# Mutating a nanobody against a HicA family toxin

The target is a type II toxin-antitoxin system HicA family toxin from unclassified Candidatus Micrarchaeota.

Target sequence: MGDKLPQISGRELIRVLGKIGIVPVAQRGSHVKLRGYYKEQLRYTTIPVHSNEDLPCGVIKAVLGDLGISRDEFFKLLE

Starting nanobody, numbered sequentially along the chain: QVQLQESGGGLVQPGGSLRLSCAASGTNVRRNFMGWYRQAPGKERELVASIFGDDFTIYAESVEGRFTISRDNVKNTLYLQMNSLKPEDTAMYYCRDQTTDSWGQGTQVTVSS

Modelled complex:
């Protein structure tokens, strides 16, 4: 199995990503599109926001992959 | 074309309050993804608060509980209510339409005794 990631909601993940300038720009249904620069590259991702429910681990991994954020970098953003 | 004009900045003592306004035209503050940003001297511009959808809001940790973002869809205006202001909140504050990546010219907030 892959590395364990923390349980966080879509709202919480959006807040965390806002710290590094990756911000909401559009929404389609429950899916919020985010855009911003990370490591000098323009990055996009999509995060489902469904009330305050925690995201599935696979969704969190996909978001980090889209943005080029490592697991260690992500844990530092959470601090 | 989108035009954003901030107002309401000024000098205030620590613990005080200010309300910033951003009058928008050429965009729709209800439909688009709106935010307030700030830039202190020598620092990068940072997100303070954002609002979108059915009043879904996000806040930087440093302002949570003290600042409130809101909008008036009739006046097409975005607001930032800033309470319990600290010297660390001193910055130029900018309104941004994140959907179109449009920025206002900014309004200065200075918190000092």

All structures and binding effects described here are computed predictions, and none has been measured.

## CDR1 and CDR3 at the target's strands

Round 1. The binder's Phe33, in CDR1, lies against target Pro24, Val25, Ala26 and Gln27. Does p.Phe33Ile make the binder stick better?

Prediction: No, it makes predicted binding far worse, so the starting design remains the parent on which mutations are made. The variant cannot be placed reliably. A branched side chain probably cannot cover this stretch of strand as a flat ring does.

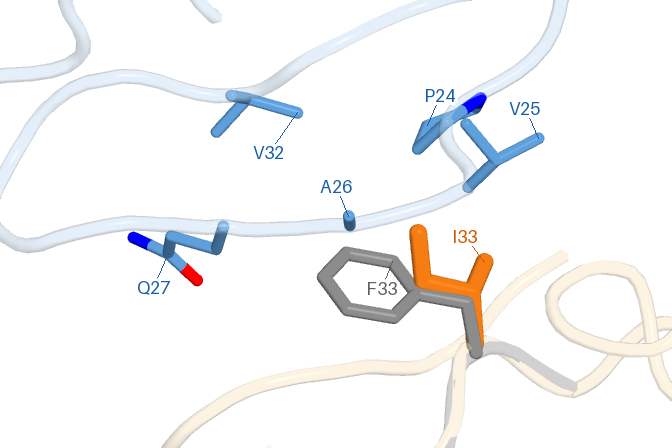
Binder p.Phe33Ile, laid onto the parent's pose, with the old side chain gray, the new one orange, and target Pro24, Val25, Ala26, Gln27 and Val32 blue. Each close-up shows one of several predicted models, with close polar atoms joined by dashes; a bond that most other predictions lack is treated as absent in the text.

Round 2. Binder Thr99, in CDR3, hydrogen-bonds to the backbone of target Val25. Does p.Thr99Ser disrupt association?

Prediction: No, modelled association is essentially unaffected, and the parent stays. Serine makes the same hydrogen bond, which suggests that threonine's extra methyl group adds little in this arrangement.

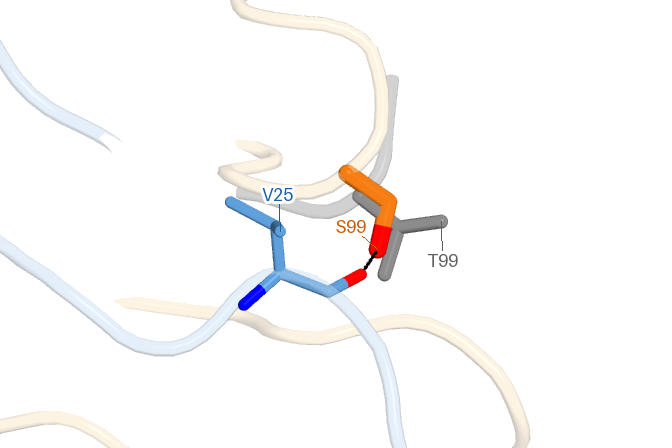
Binder p.Thr99Ser beside target Val25.

## CDR2 and the neighbouring loops

Round 3. In the binder's CDR2, Ile58 rests on target Ile14, while Gly53 and Tyr59 only graze target Gln27 and Arg15, respectively. Would p.Gly53Leu + p.Ile58Leu + p.Tyr59Ile tighten or loosen the grip?

Prediction: Loosen it greatly, as computed, so none is kept. No dependable binding geometry emerges. Leucine may crowd the space glycine left open, but the effects of the mutations cannot be separated.

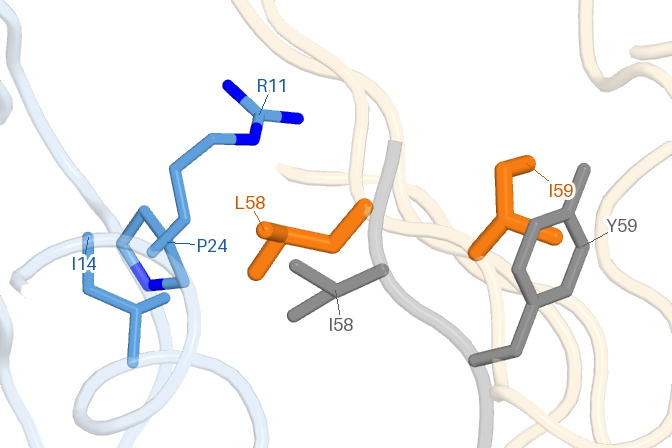
Binder p.Ile58Leu + p.Tyr59Ile with target Arg11, Ile14 and Pro24.

Round 4. Binder Phe33 covers target Pro24 through Gln27, binder Phe56 meets target Arg11 and Val49, and binder Ile58 meets target Ile14. True or false: p.Phe33Tyr + p.Phe56Thr + p.Ile58Thr would boost affinity.

Prediction: False; predicted affinity drops sharply, and the parent stands. The complex is too uncertain for contacts to be read. Making these hydrophobic positions more polar all at once may remove too much of the surface that packs well.

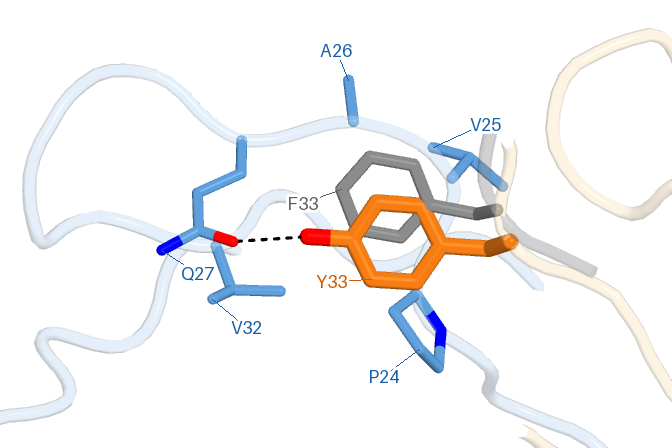
Binder p.Phe33Tyr with target Pro24, Val25, Ala26, Gln27 and Val32.

Round 5. Binder Phe33 still spans target Pro24 through Gln27. What is the binding outcome of p.Phe33Tyr alone?

Prediction: A reduction in expected binding, so phenylalanine stays. Tyrosine sits against target Val23 and Pro24, giving up Val25, Ala26 and Gln27. Its added hydroxyl needs room and a polar partner, and may push the ring out of its original seat.

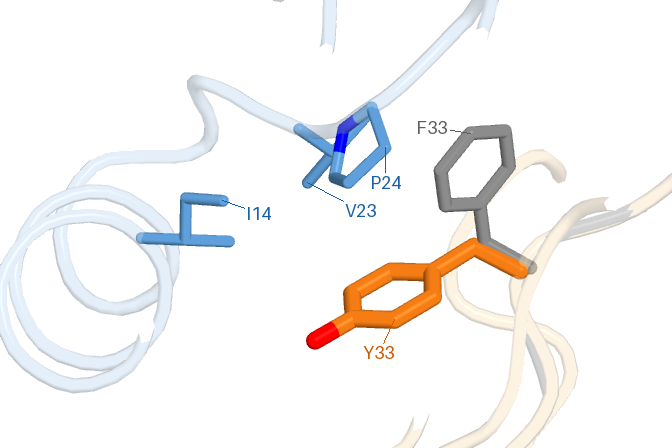
Binder p.Phe33Tyr, with the parent laid onto the new pose, beside target Ile14, Val23 and Pro24.

Round 6. Binder Phe56 leans on target Arg11 and Val49, and binder Arg96, in CDR3, just reaches target Val23. Does p.Phe56Tyr + p.Arg96Gln reduce affinity?

Prediction: Yes, it reduces computed affinity, and the parent is retained. With no trustworthy placement of the variant, contacts cannot show whether the added hydroxyl or the lost charge is responsible.

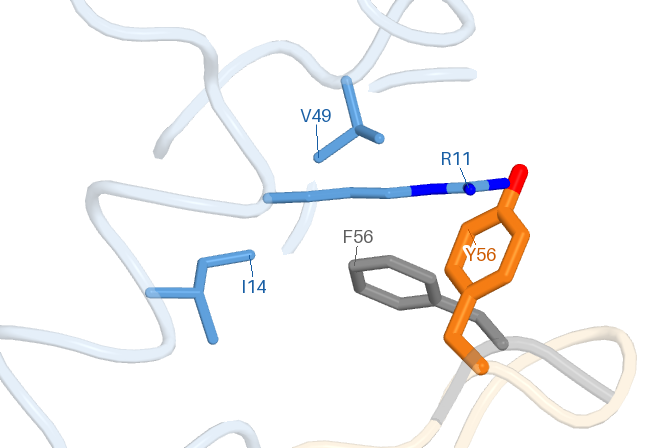
Binder p.Phe56Tyr with target Arg11, Ile14 and Val49.

## Around target Val25, Ile14 and Arg15

Round 7. The hydroxyl of binder Thr99 bonds to the backbone of target Val25. Does p.Thr99Val make the binder stick better?

Prediction: Yes, it improves predicted binding, and this variant becomes the parent. Val99 packs against target Val25, and its backbone hydrogen-bonds to target Arg35. Valine has nearly threonine's shape, with a methyl replacing the hydroxyl. Nonpolar contact seems worth more here than the old hydrogen bond, perhaps because a hydroxyl must shed water to form one.

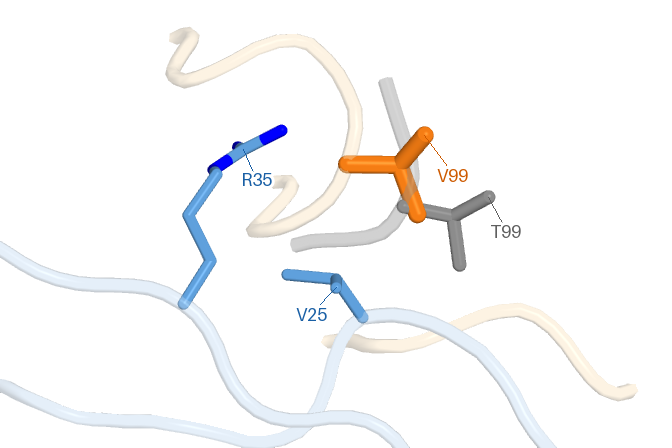
Binder p.Thr99Val with target Val25 and Arg35.

Round 8. In CDR2, binder Phe52 contacts target Pro24 and Val32, while binder Ile58 now contacts target Ile14 and Arg15. Does p.Phe52Trp + p.Ile58Val disrupt association?

Prediction: No, modelled association is promoted, and both mutations carry forward. Trp52 keeps the old ring's partners, reaches target Ile14 and hydrogen-bonds to target Gln27. Val58 holds only Ile14, and binder Phe56 loses its packing with target Arg11 and Val49. The larger ring plausibly bridges the target's helix and strands, with valine perhaps making room, though this round isolates neither mutation.

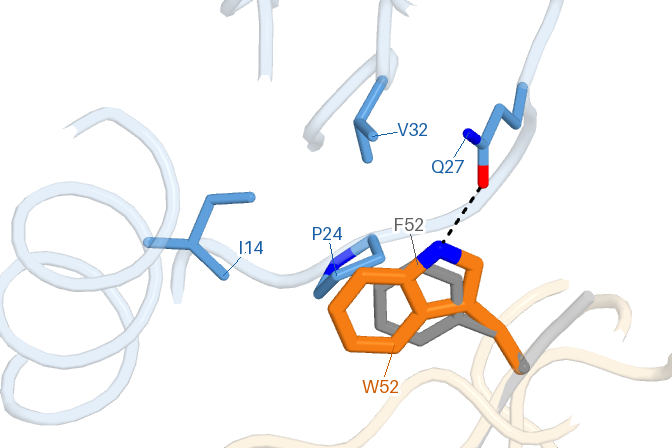
Binder p.Phe52Trp with target Ile14, Pro24, Gln27 and Val32.

Round 9. Binder Tyr59 makes only glancing contact with Arg15 on the target's helix. Would p.Tyr59Leu tighten or loosen the grip?

Prediction: Tighten it, as modelled, and Leu59 joins the parent. Leucine also just grazes Arg15, and a salt bridge between binder Glu61 and that arginine disappears. The contacts do not explain the gain.

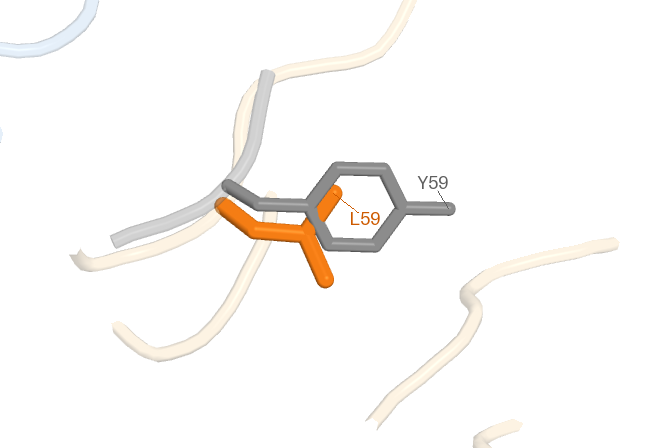
Binder p.Tyr59Leu, with no target residue near enough to draw.

## The face over target Pro24

Round 10. The ring of binder Phe33 lies along target Pro24, Val25, Ala26 and Gln27. True or false: p.Phe33Met would boost affinity.

Prediction: False; expected affinity falls steeply, and Phe33 is kept. Methionine reaches all the same residues, so touching them is apparently not enough. A rigid ring may fit this surface more closely than a flexible chain, and gives up less freedom on binding.

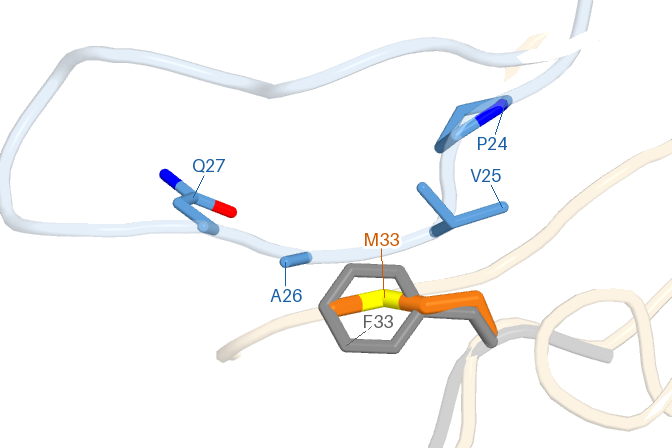
Binder p.Phe33Met with target Pro24, Val25, Ala26 and Gln27.

Round 11. Binder Phe33 covers target Pro24 through Gln27, while binder Ser50 and Arg96 lightly brush target Pro24 and Val23, respectively. What is the binding outcome of p.Phe33Tyr + p.Ser50Tyr + p.Arg96Phe?

Prediction: A large reduction in computed binding, leaving the parent unchanged. How the variant would sit is unclear. Tyr33 was already unfavorable alone in round 5, and the added rings may crowd the same strand.

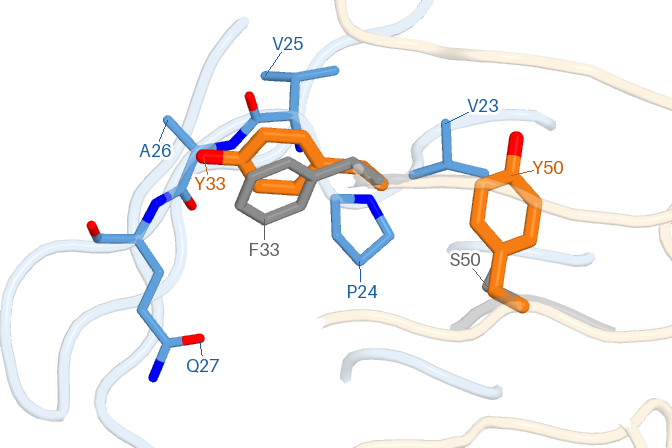
Binder p.Phe33Tyr + p.Ser50Tyr, laid onto the parent's pose, with target Val23 through Gln27.

Round 12. Binder Trp52 sits against target Ile14, Pro24 and Val32 and bonds to target Gln27, while binder Phe33 covers target Pro24 through Gln27. Does p.Phe33Ile + p.Trp52Met reduce affinity?

Prediction: Yes, it greatly reduces predicted affinity, and both rings stay. Ile33 misses target Gln27, and Met52 retains only target Pro24. Binder Val99 loses target Val25, although binder Phe56 regains target Arg11 and Val49. The smaller side chains probably leave the middle of the interface underfilled.

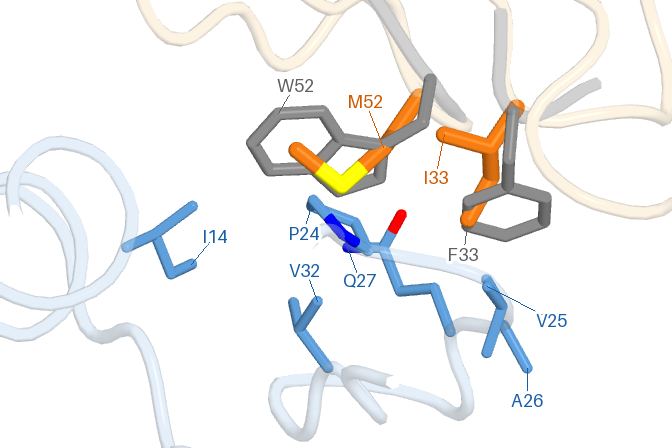
Binder p.Phe33Ile + p.Trp52Met with target Ile14, Pro24 through Gln27, and Val32.

## The flanks near target Arg11 and Arg35

Round 13. Binder Leu59 skims target Arg15, and binder Val99 presses on target Val25 while bonding through its backbone to target Arg35. Does p.Leu59Asn + p.Val99Ala make the binder stick better?

Prediction: No, it makes modelled binding worse, and neither is adopted. Asn59 still skims Arg15, and binder Phe56 picks up target Arg11. Ala99 keeps the backbone bond but loses Val25. That lost packing is a likely cause, though asparagine may contribute.

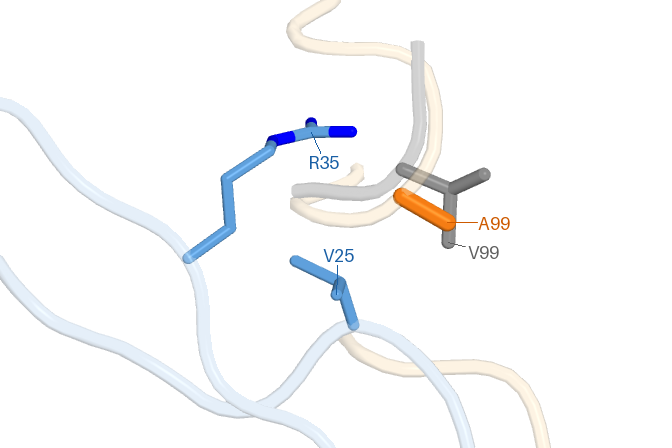
Binder p.Val99Ala with target Val25 and Arg35.

Round 14. Binder Asn28, in CDR1, has no lasting contact with the target. Binder Phe56 only brushes target Arg11 and Gln27, and the backbone of binder Thr57 hydrogen-bonds to that arginine. Does p.Asn28Thr + p.Phe56Gly + p.Thr57Ser disrupt association?

Prediction: No, computed association is promoted, and all three enter the parent. Thr28 still lacks a steady contact, Gly56 grazes Arg11, and Ser57 preserves the backbone bond. Binder Val58 gains packing with target Arg11, while binder Trp52 loses its bond to target Gln27. Removing an underused ring may let CDR2 settle against the helix, but no single mutation can be credited.

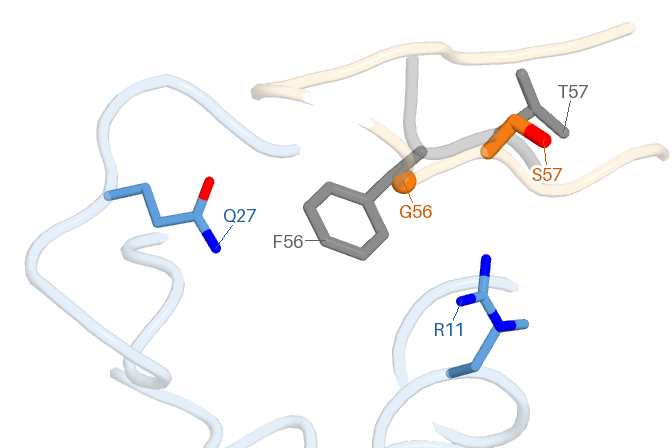
Binder p.Phe56Gly + p.Thr57Ser with target Arg11 and Gln27.

Round 15. Binder Gly53 and Arg96 make faint contact with target Gln27 and Val23, respectively. Binder Val99 has its packing with target Val25 and its backbone bond to target Arg35. Would p.Gly53Ala + p.Arg96Ile + p.Val99Ile tighten or loosen the grip?

Prediction: The modelled grip loosens greatly, so the parent stands. Ala53 remains at the margin of Gln27, Ile96 has no stable target partner, and Ile99 keeps the backbone bond but loses Val25. Position 99 may need a particular shape as well as hydrophobicity, though the other mutations could also account for the loss.

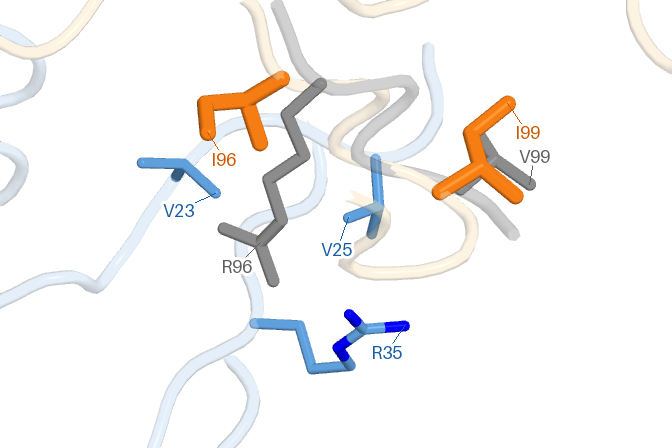
Binder p.Arg96Ile + p.Val99Ile with target Val23, Val25 and Arg35.

Round 16. Binder Gln98, in CDR3, rests on target Val23. Its side chain hydrogen-bonds to the backbone of target Pro24, and its own backbone bonds to target Arg35. True or false: p.Gln98Met would boost affinity.

Prediction: False; predicted affinity goes down, and glutamine stays. Methionine preserves the Val23 and Arg35 contacts but cannot donate a hydrogen bond to Pro24. That bond probably matters, and the return of the salt bridge between binder Glu61 and target Arg15 does not compensate.

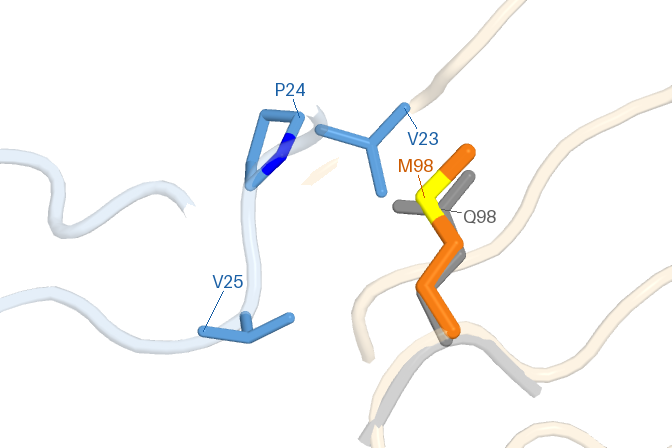
Binder p.Gln98Met with target Val23, Pro24 and Val25.

## Across the target's helix and strands

Round 17. Binder Trp52 contacts target Ile14, Pro24 and Val32. Binder Val99 meets target Val25 and, through its backbone, target Arg35. What is the binding outcome of p.Trp52Phe + p.Val99Thr?

Prediction: A large reduction in expected binding, so neither reversion is kept. Phe52 touches the same residues as tryptophan. Thr99 keeps the Arg35 bond but trades packing against Val25 for a hydrogen bond to its backbone, and binder Glu61 again pairs with target Arg15. Given round 7, that trade likely explains part of the loss.

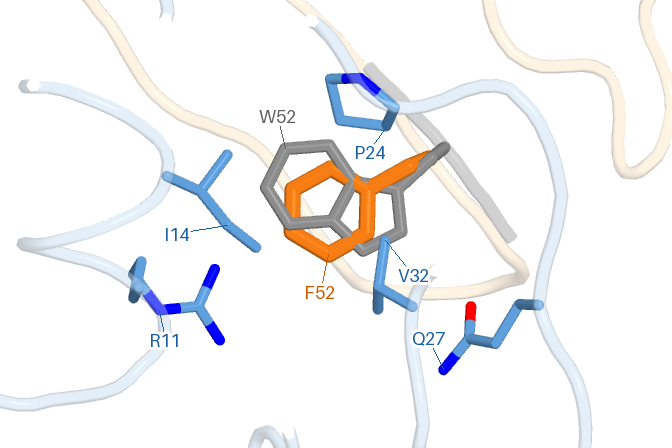
Binder p.Trp52Phe with target Arg11, Ile14, Pro24, Gln27 and Val32.

Round 18. Binder Leu59 lies just within reach of target Arg15. Does p.Leu59Tyr reduce affinity?

Prediction: No, it leaves computed affinity about as it is, and the parent keeps leucine. Tyrosine makes the same slight contact. The advantage of leucine in round 9 may therefore depend on the surrounding sequence, which has since changed.

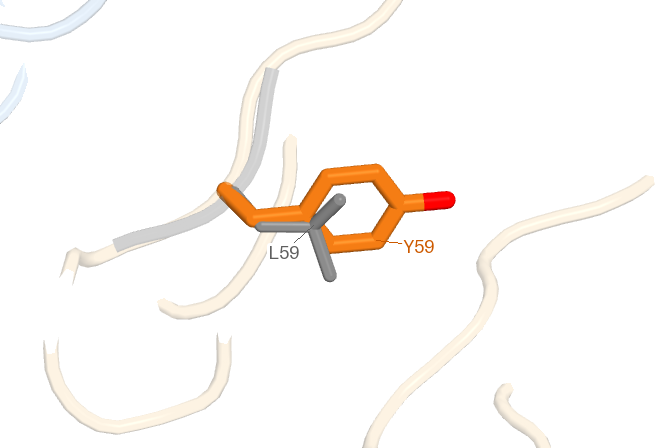
Binder p.Leu59Tyr, with no target residue close enough to show.

Round 19. Binder Trp52 spans target Ile14 on the helix and Pro24 and Val32 on the strands. Does p.Trp52Phe alone make the binder stick better?

Prediction: No, it makes predicted binding worse, and tryptophan stays. Phenylalanine has the same partners but probably fills the space between them less fully. This parent already lacks the bond to target Gln27, so ring size is the likelier explanation. The loss is smaller than in round 17, supporting a separate contribution from binder Val99.

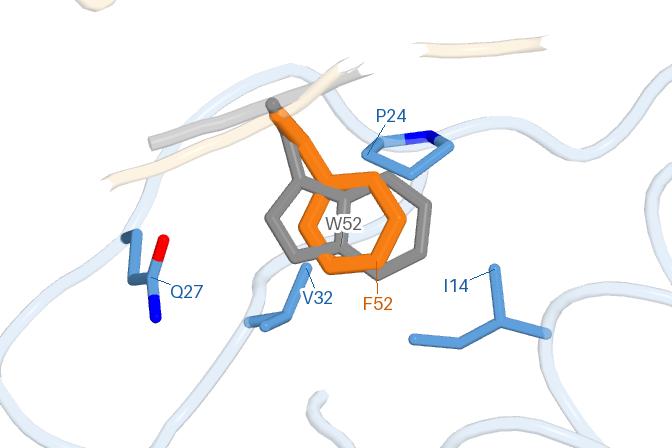
Binder p.Trp52Phe with target Ile14, Pro24, Gln27 and Val32.

## The whole interface

The best design overall comes from round 14 and carries p.Asn28Thr + p.Phe52Trp + p.Phe56Gly + p.Thr57Ser + p.Ile58Val + p.Tyr59Leu + p.Thr99Val. It is predicted to bind far better than the starting design, and its interface is modelled with confidence.

Final sequence: QVQLQESGGGLVQPGGSLRLSCAASGTTVRRNFMGWYRQAPGKERELVASIWGDDGSVLAESVEGRFTISRDNVKNTLYLQMNSLKPEDTAMYYCRDQVTDSWGQGTQVTVSS

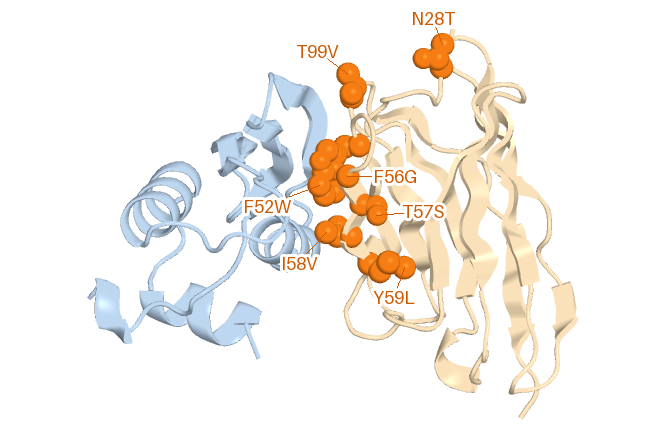
The final complex, with the target pale blue, the binder pale orange, and side chains that differ from the start as orange spheres.

The predictions favor an aromatic core on the binder. Position 33 does best with phenylalanine along target Pro24 through Gln27, and position 52 with tryptophan across target Ile14, Pro24 and Val32. In CDR3, they favor glutamine at 98, whose amide bonds to the target's backbone, and compact, nonpolar valine at 99 against target Val25. The backbones of both residues bond to target Arg35.

Along the target's helix, binder Val58 lies against Arg11, Ile14 and Arg15, the backbone of binder Ser57 bonds to Arg11, and binder Leu47, a framework residue never mutated, covers Gly18. Smaller side chains at binder positions 56 to 58 appear to suit this surface, although they were tried only in combinations. Position 59 accepts leucine or tyrosine in the final setting.

The predictions argue against isoleucine, methionine or tyrosine at binder position 33, a smaller side chain at 52, losing the amide at 98, and a hydroxyl at 99. More tentatively, they discourage alanine or isoleucine at 99, enlarging binder Ser50 or Gly53, and replacing binder Arg96, all of which fared poorly but were never tried alone.